# Editing a nanobody against ORF030

The site on ORF030 posed a problem of mixed chemistry: a binder had to cover a patch of leucine and tryptophan while accommodating the acidic and basic side chains around it, on a mostly helical surface. All structures and outcomes here were predicted from modeled complexes, not measured.

Target sequence: MPLQLKSIDYKKLEDYIENLDDYRRELKFREYEILSNHEPINPEGGRPNIVGRPTEDQVIKLNRDHLYRRLYDVVKGTEEYLSQCDEFALELFRLKYWDKPADCNTWDNIAERYHYSKTSILRWRNAQLDKLAKKIGYL

Starting nanobody: EVQLVESGGGLVQPGGSLTLSCAASGFTFSSFGMAWYRQAPGKKRELVAYIATFGITLYMKSVKGRFTISRDNAKNSVYLQMNSLRAEDTAVYYCAAKNTRRGLEYWGQGTLVTVSS

Co-folded model of the target and the binder:
């Protein structure tokens, strides 16, 4: 039997959507930590410039770091998932996770606004989170 | 002091274009989702366009393809490019900034856009 996502997994997947900025900042900070600690000194007086694209050695360092690889998969997979979402999905995510307007920020409020049952909207949400899980290699 | 200052409103003929600007100060702009709302006389304030901190955009159905929201975090500014303007786009346009994790919500004073022959 394939592994099934549990309630705690769906909460974590929701956290990736809601707090993507936090994960993006963690990824950038981890990149800085890795490259600053291992950056070679250029004896010819030119400083290697890491603005833009990392060197091949820098890419190797980053990909060996377990935390960096996990953060990368979460951030890039979530960004790719969101880029492929239709506007209905993105509007519901704005309501629930990003903007959270006072009159429509719970699944009950959203279900009422769009004339769905709560069961239907939660089933739809979990289907979206299943797609996200595949994009980031969750499990 | 937090400020959101809209500019760029005015009178324009149908089919014309305007660019609205909103200059922000007094908060960490890059950590806020930004939006344009509008309110016509006798109507409820409605979301026109939204841009997330990470750049995803959303538009109300009637403006999609005609309006473009953008942000420049270096200039602490959000913009609304409005093309192919119609009479029904006449409204006061408001800039809004929201950081829901911190419970913060800021609004500008509005800029009037009038589309008329």
């Amino acid at each position: 039997m394939p592994l099934q996502l549990k309630s705690i997994d769906y909460k974590k997947l929701e956290d990736y959507i809601e707090n993507l900025d936090d994960y993006r900042r963690e990824l950038k900070f981890r990149e800085y930590e890795i490259l600053s600690n291992h950056e070679p000194i250029n004896p010819e007086g030119g400083r290697p410039n890491i603005v833009g694209r990392p060197t091949e050695d820098q890419v190797i360092k980053l990909n060996r770091d377990h935390l960096y690889r996990r953060l990368y998969d979460v951030v890039k997979g979530t960004e790719e998932y969101l880029s492929q979402c239709d506007e209905f999905a993105l509007e519901l995510f704005r309501l629930k996770y990003w903007d959270k307007p006072a009159d429509c920020n719970t699944w009950d409020n959203i279900a009422e606004r769009y004339h769905y049952s709560k069961t239907s909207i939660l089933r739809w949400r979990n289907a979206q989170l299943d797609k996200l899980a595949k994009k980031i290699g969750y499990l | 002091e937090v400020q959101l200052v809209e500019s760029g409103g005015g009178l324009v003929q149908p089919g014309g274009s305007l660019t609205l600007s909103c200059a922000a100060s007094g908060f960490t702009f890059s950590s806020f989702g930004m939006a344009w709302y509008r309110q016509a006389p006798g109507k409820k304030r409605e979301l026109v366009a939204y841009i997330a901190t990470f750049g995803i955009t959303l538009y109300m159905k009637s403006v999609k393809g005609r309006f473009t929201i953008s942000r420049d975090n270096a200039k602490n500014s959000v913009y609304l490019q409005m093309n192919s303007l119609r009479a029904e786009d006449t409204a006061v346009y408001y800039c809004a900034a929201k950081n829901t994790r911190r419970g913060l919500e800021y609004w500008g004073q509005g800029t009037l856009v009038t589309v008329s022959s």

Residues were numbered sequentially along each chain, not by an antibody scheme. Each trial was compared with the baseline, the best design up to that point.

## Trial 1: Y50T and R101T

Together, Y50T and R101T scored far below the starting design. In the binder's CDR2, Tyr50 had rested against target Arg94, Trp98 and Asp99, while Arg101 in CDR3 had formed a salt bridge with target Asp22. Threonine offered neither an aromatic ring nor a charge, but the variant could not be placed reliably, and neither edit could be blamed alone. Both were dropped.

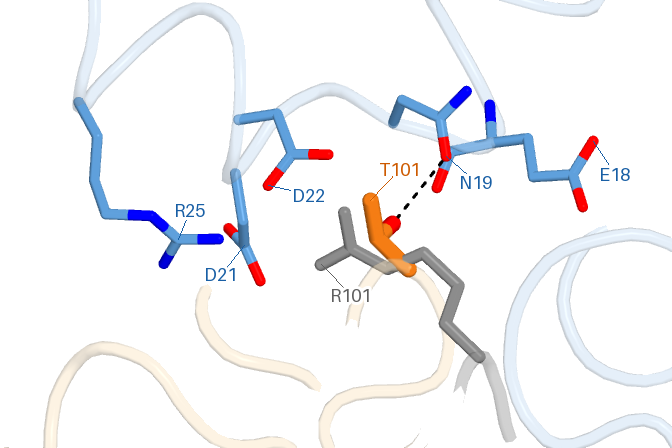
R101T near target Asn19, Asp21, Asp22 and Arg25, with the old side chain gray, the new one orange and target residues blue. These views use one predicted model apiece and draw its polar contacts as dashes; the text follows the consensus of the predictions, so the two can differ.

## Trial 2: F54Y

F54Y produced a large predicted loss and was discarded. Binder Phe54, in CDR2, had nestled among target Leu20, Arg24, Leu82 and Trp98, whereas the tyrosine variant had no dependable binding mode. The added hydroxyl may have been costly to bury or hard to fit in these largely nonpolar surroundings.

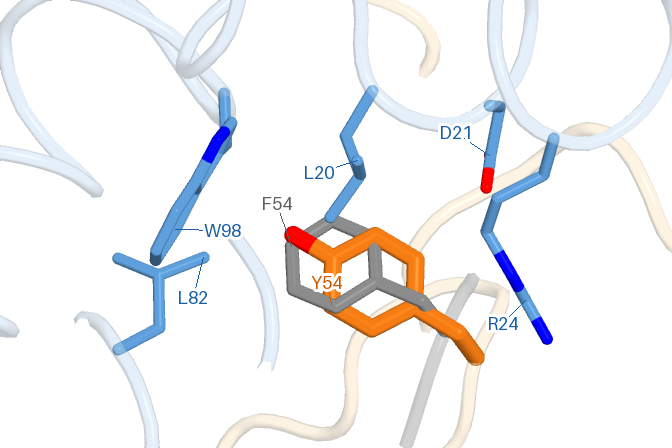
F54Y laid onto the earlier design's pose, among target Leu20, Arg24, Leu82 and Trp98.

## Trial 3: F54N and T100E

The combination of F54N and T100E was predicted to be strongly deleterious, and the baseline stood. Binder Thr100, in CDR3, had hydrogen-bonded to the backbone of target Trp98 and touched Asp99 and Lys100. No trustworthy complex emerged for the variant. Losing the Phe54 ring or bringing glutamate near target Asp99 could each have been responsible.

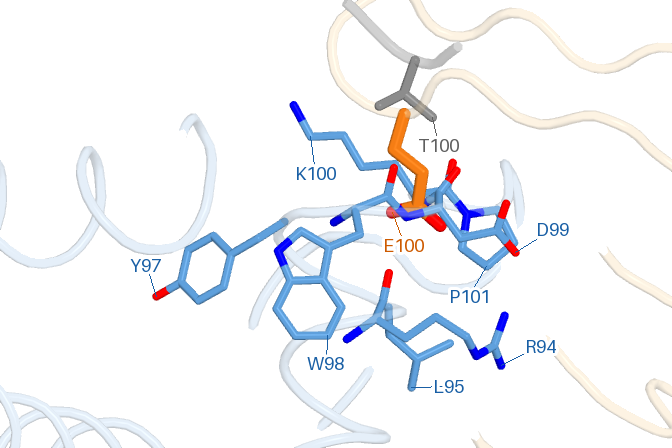
T100E superimposed on the earlier design's pose, near target Trp98, Asp99 and Lys100.

## Trial 4: T100P

T100P scored above the baseline and was carried forward. Binder Pro100 gave up threonine's hydrogen bond to the target backbone and lay against target Trp98, Asp99 and Lys100. Next to it, binder Arg101 gained a hydrogen bond to target Asn19. Proline restricts backbone motion, so it may have held CDR3 in a shape suited to this surface.

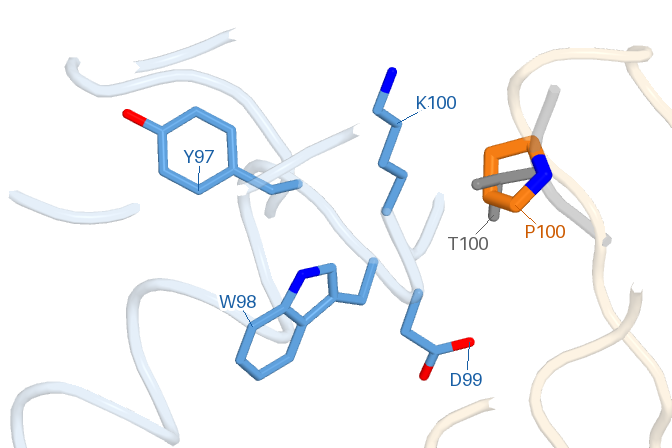
T100P beside target Tyr97, Trp98, Asp99 and Lys100.

## Trial 5: I56V

I56V was predicted to be neutral, so Ile56 stayed. This CDR2 isoleucine had contacted target Leu82 and Leu90. Valine met Leu90 and Trp98 instead, and binder Leu58 picked up contact with target Glu91. The smaller branched side chain apparently traded one hydrophobic contact for another of similar value.

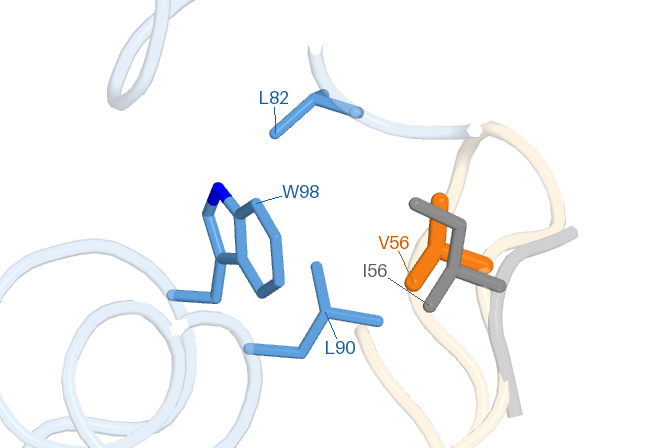
I56V with target Leu82, Leu90 and Trp98.

## Trial 6: K98A and R101H

Pairing K98A with R101H brought a large predicted loss, and neither was kept. In CDR3, binder Lys98 had formed a salt bridge with target Asp99, while Arg101 had paired with target Asp21 and Asp22 and hydrogen-bonded to Asn19. The variant's placement was uncertain. With alanine uncharged and histidine mostly so, the loop probably complemented these aspartates poorly, though each edit's share was unresolved.

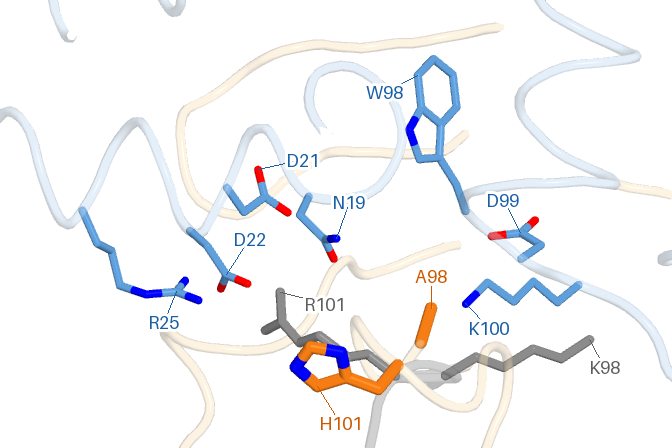
K98A and R101H with target Asn19, Asp21, Asp22 and Asp99.

## Trial 7: P100N

P100N scored below the baseline, leaving proline in place. Binder Asn100 restored the hydrogen bond to the backbone of target Trp98 and still touched Trp98 and Lys100, but lost proline's contact with Asp99. Threonine and asparagine both made that bond and both trailed proline, suggesting that loop shape and fit mattered more here.

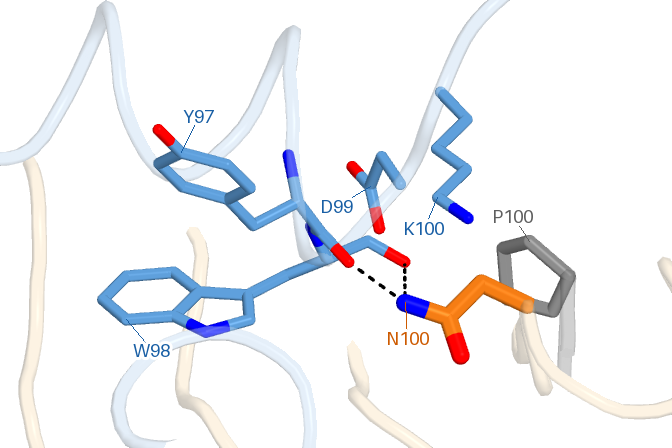
P100N next to target Tyr97, Trp98, Asp99 and Lys100.

## Trial 8: Y50F

Y50F was predicted to be deleterious and was not adopted. The binder's ring still lay against target Arg94 and Trp98, but the contact with Asp99 disappeared along with the hydroxyl. Tyrosine's polar tip probably suited the spot where the target's aromatic surface met an acidic residue.

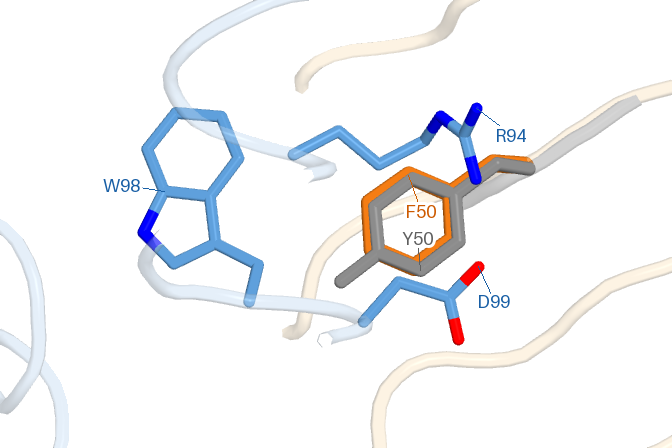
Y50F with target Arg94, Trp98 and Asp99.

## Trial 9: R101D

R101D scored far below the baseline and was set aside. Binder Arg101 had engaged target Asn19, Asp21 and Asp22, and with aspartate in its place no convincing arrangement was found. Reversing the charge likely turned attraction to the target's aspartates into repulsion, outweighing any benefit from nearby target Arg25.

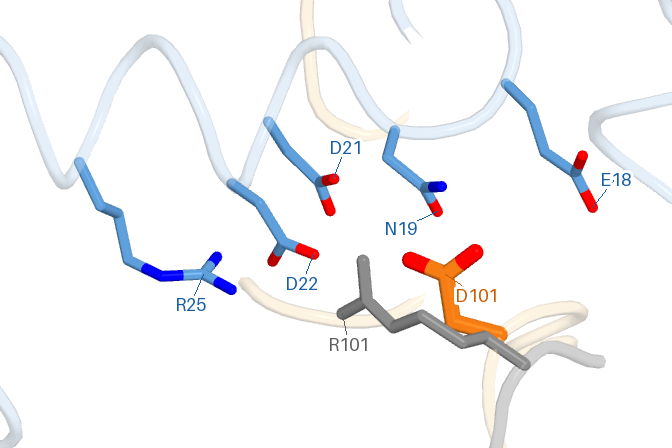
R101D laid onto the earlier design's pose, near target Asn19, Asp21, Asp22 and Arg25.

## Trial 10: L58V and R101K

L58V with R101K gave a large predicted gain, and both entered the baseline. In CDR2, binder Val58 kept leucine's contacts with target Leu90 and Arg94 and added Glu91. Binder Lys101 preserved the hydrogen bond to target Asn19 and the salt bridges to Asp21 and Asp22, without arginine's close approach to the positively charged target Arg25. Meanwhile, binder Phe54 lost touch with target Leu82.

Reduced repulsion at position 101, a better fit at position 58, or both could have explained the gain. Neither edit was tested alone.

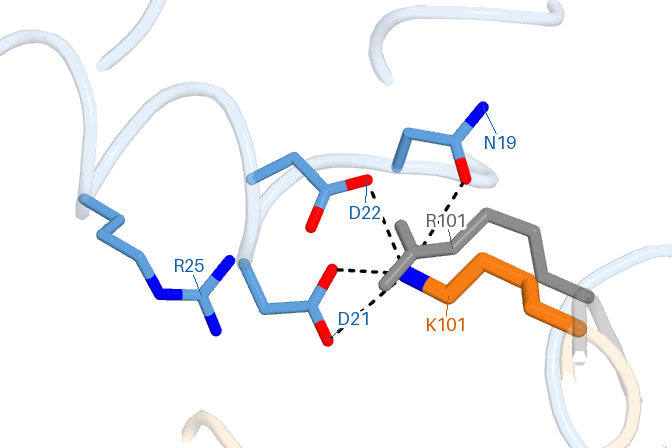
R101K among target Asn19, Asp21, Asp22 and Arg25.

## Trial 11: Y50E and I56L

Y50E and I56L were jointly predicted to be strongly deleterious, so the baseline was unchanged. Binder Tyr50 had covered target Arg94, Trp98 and Asp99, and Ile56 had met target Leu82, Leu90 and Trp98. The new model was too uncertain to yield contacts. Replacing a ring with a negative charge near Asp99 was a plausible cause, but leucine's different branching could also have contributed.

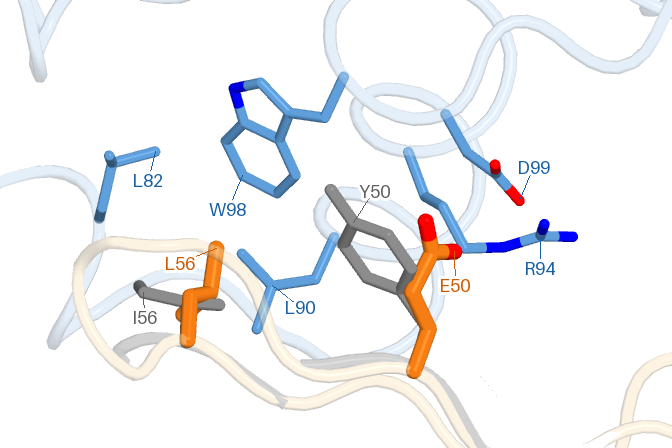
Y50E and I56L superimposed on the earlier design's pose, with target Leu82, Leu90, Arg94, Trp98 and Asp99.

## Trial 12: A52N

A52N was predicted to be beneficial and was retained. Binder Ala52, in CDR2, had made no consistent contact with the target, whereas asparagine reached target Trp98. A hydrogen bond between binder Tyr37 and target Asp99 was lost, but the extra packing around the tryptophan may have more than compensated.

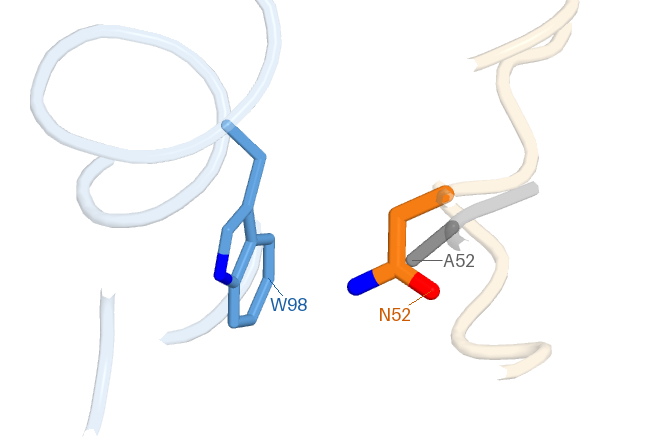
A52N beside target Trp98.

## Trial 13: N52W

N52W led to a predicted loss, and Asn52 remained. Binder Trp52 extended beyond target Trp98 to Glu18, Leu20 and Asp21. However, binder Phe54 lost contact with target Trp98, and binder Ile56 with target Leu90. The bulky ring seemed to gain its own contacts at the expense of its neighbors' hydrophobic packing.

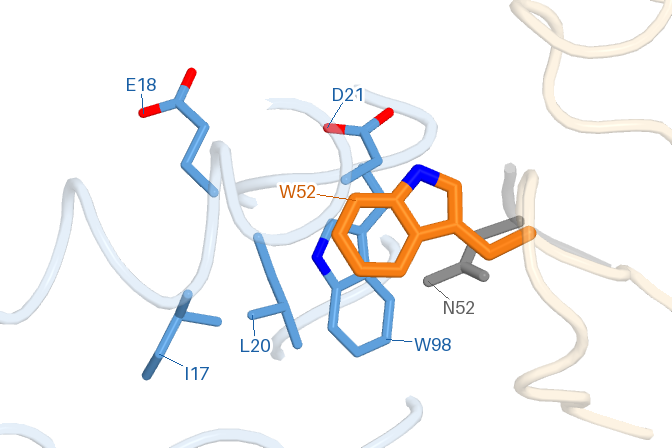
N52W with target Glu18, Leu20, Asp21 and Trp98.

## Trial 14: K98Y

With K98Y, the design scored far below the baseline, and the edit was dropped. Binder Lys98 had formed a salt bridge with target Asp99, while the tyrosine variant found no reliable position on the target. A rigid, bulky ring may have been unable to fit there or to offer Asp99 a well-placed polar partner.

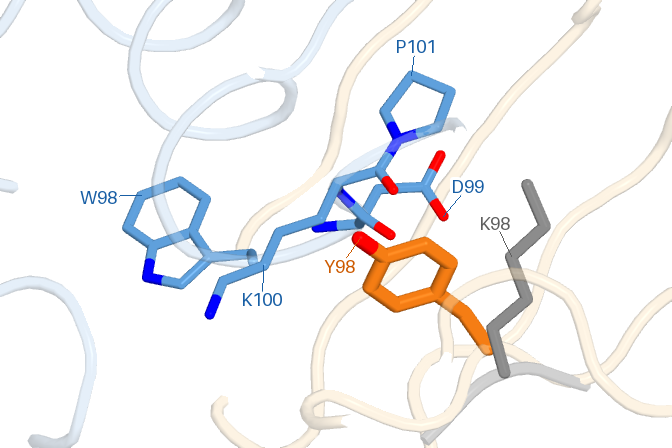
K98Y laid onto the earlier design's pose, near target Trp98, Asp99, Lys100 and Pro101.

## Trial 15: K98N

K98N scored about level with the baseline, which kept Lys98. In place of the salt bridge, binder Asn98 hydrogen-bonded to the side chain and backbone of target Asp99. Positive charge therefore appeared dispensable here if another polar interaction replaced it, so charge loss alone was unlikely to explain the tyrosine result.

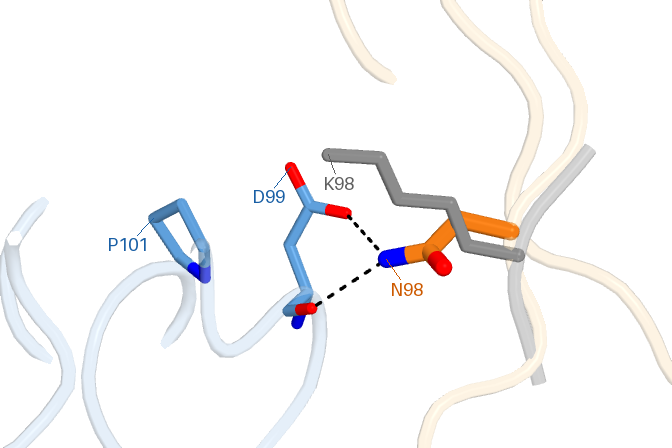
K98N with target Asp99 and Pro101.

## The final design

The best design came from trial 12 and carried A52N, L58V, T100P and R101K. It scored far above the starting nanobody, and its interface was predicted with confidence.

Final sequence: EVQLVESGGGLVQPGGSLTLSCAASGFTFSSFGMAWYRQAPGKKRELVAYINTFGITVYMKSVKGRFTISRDNAKNSVYLQMNSLRAEDTAVYYCAAKNPKRGLEYWGQGTLVTVSS

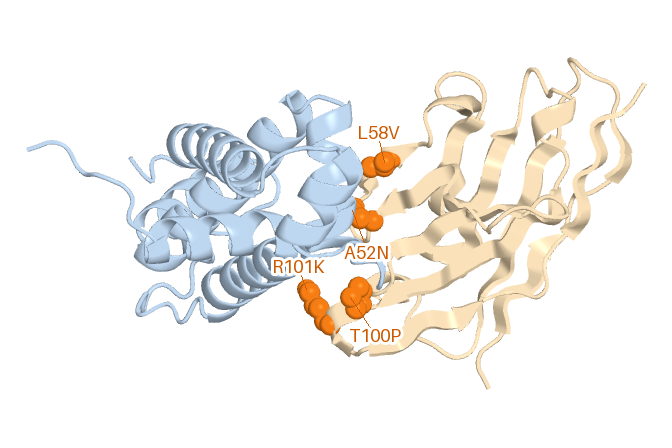
The final complex, with the target pale blue, the binder pale orange and the side chains changed by A52N, L58V, T100P and R101K as orange spheres.

## What the predictions favored

The predictions favored a CDR2 that surrounded target Trp98 and the neighboring leucines. On the binder, this meant tyrosine with its hydroxyl at position 50, a modestly sized asparagine at 52, a nonpolar phenylalanine at 54, and isoleucine or valine at 56. Binder Leu47, Thr53 and Lys64 also met target Arg94, Asp21 and Glu87, respectively, but were never varied.

In CDR3, the preferred residues were lysine or asparagine at 98 as a polar partner for target Asp99, proline at 100, and a positive side chain at 101 facing target Asn19 and Asp22. Lys101 and the compact Val58 were favored as a pair.

The changes to avoid, according to the models, were removing the hydroxyl at binder position 50, adding one at 54, placing bulky aromatics at 52 or 98, trading Pro100 for a small polar residue, and putting a negative charge at 101.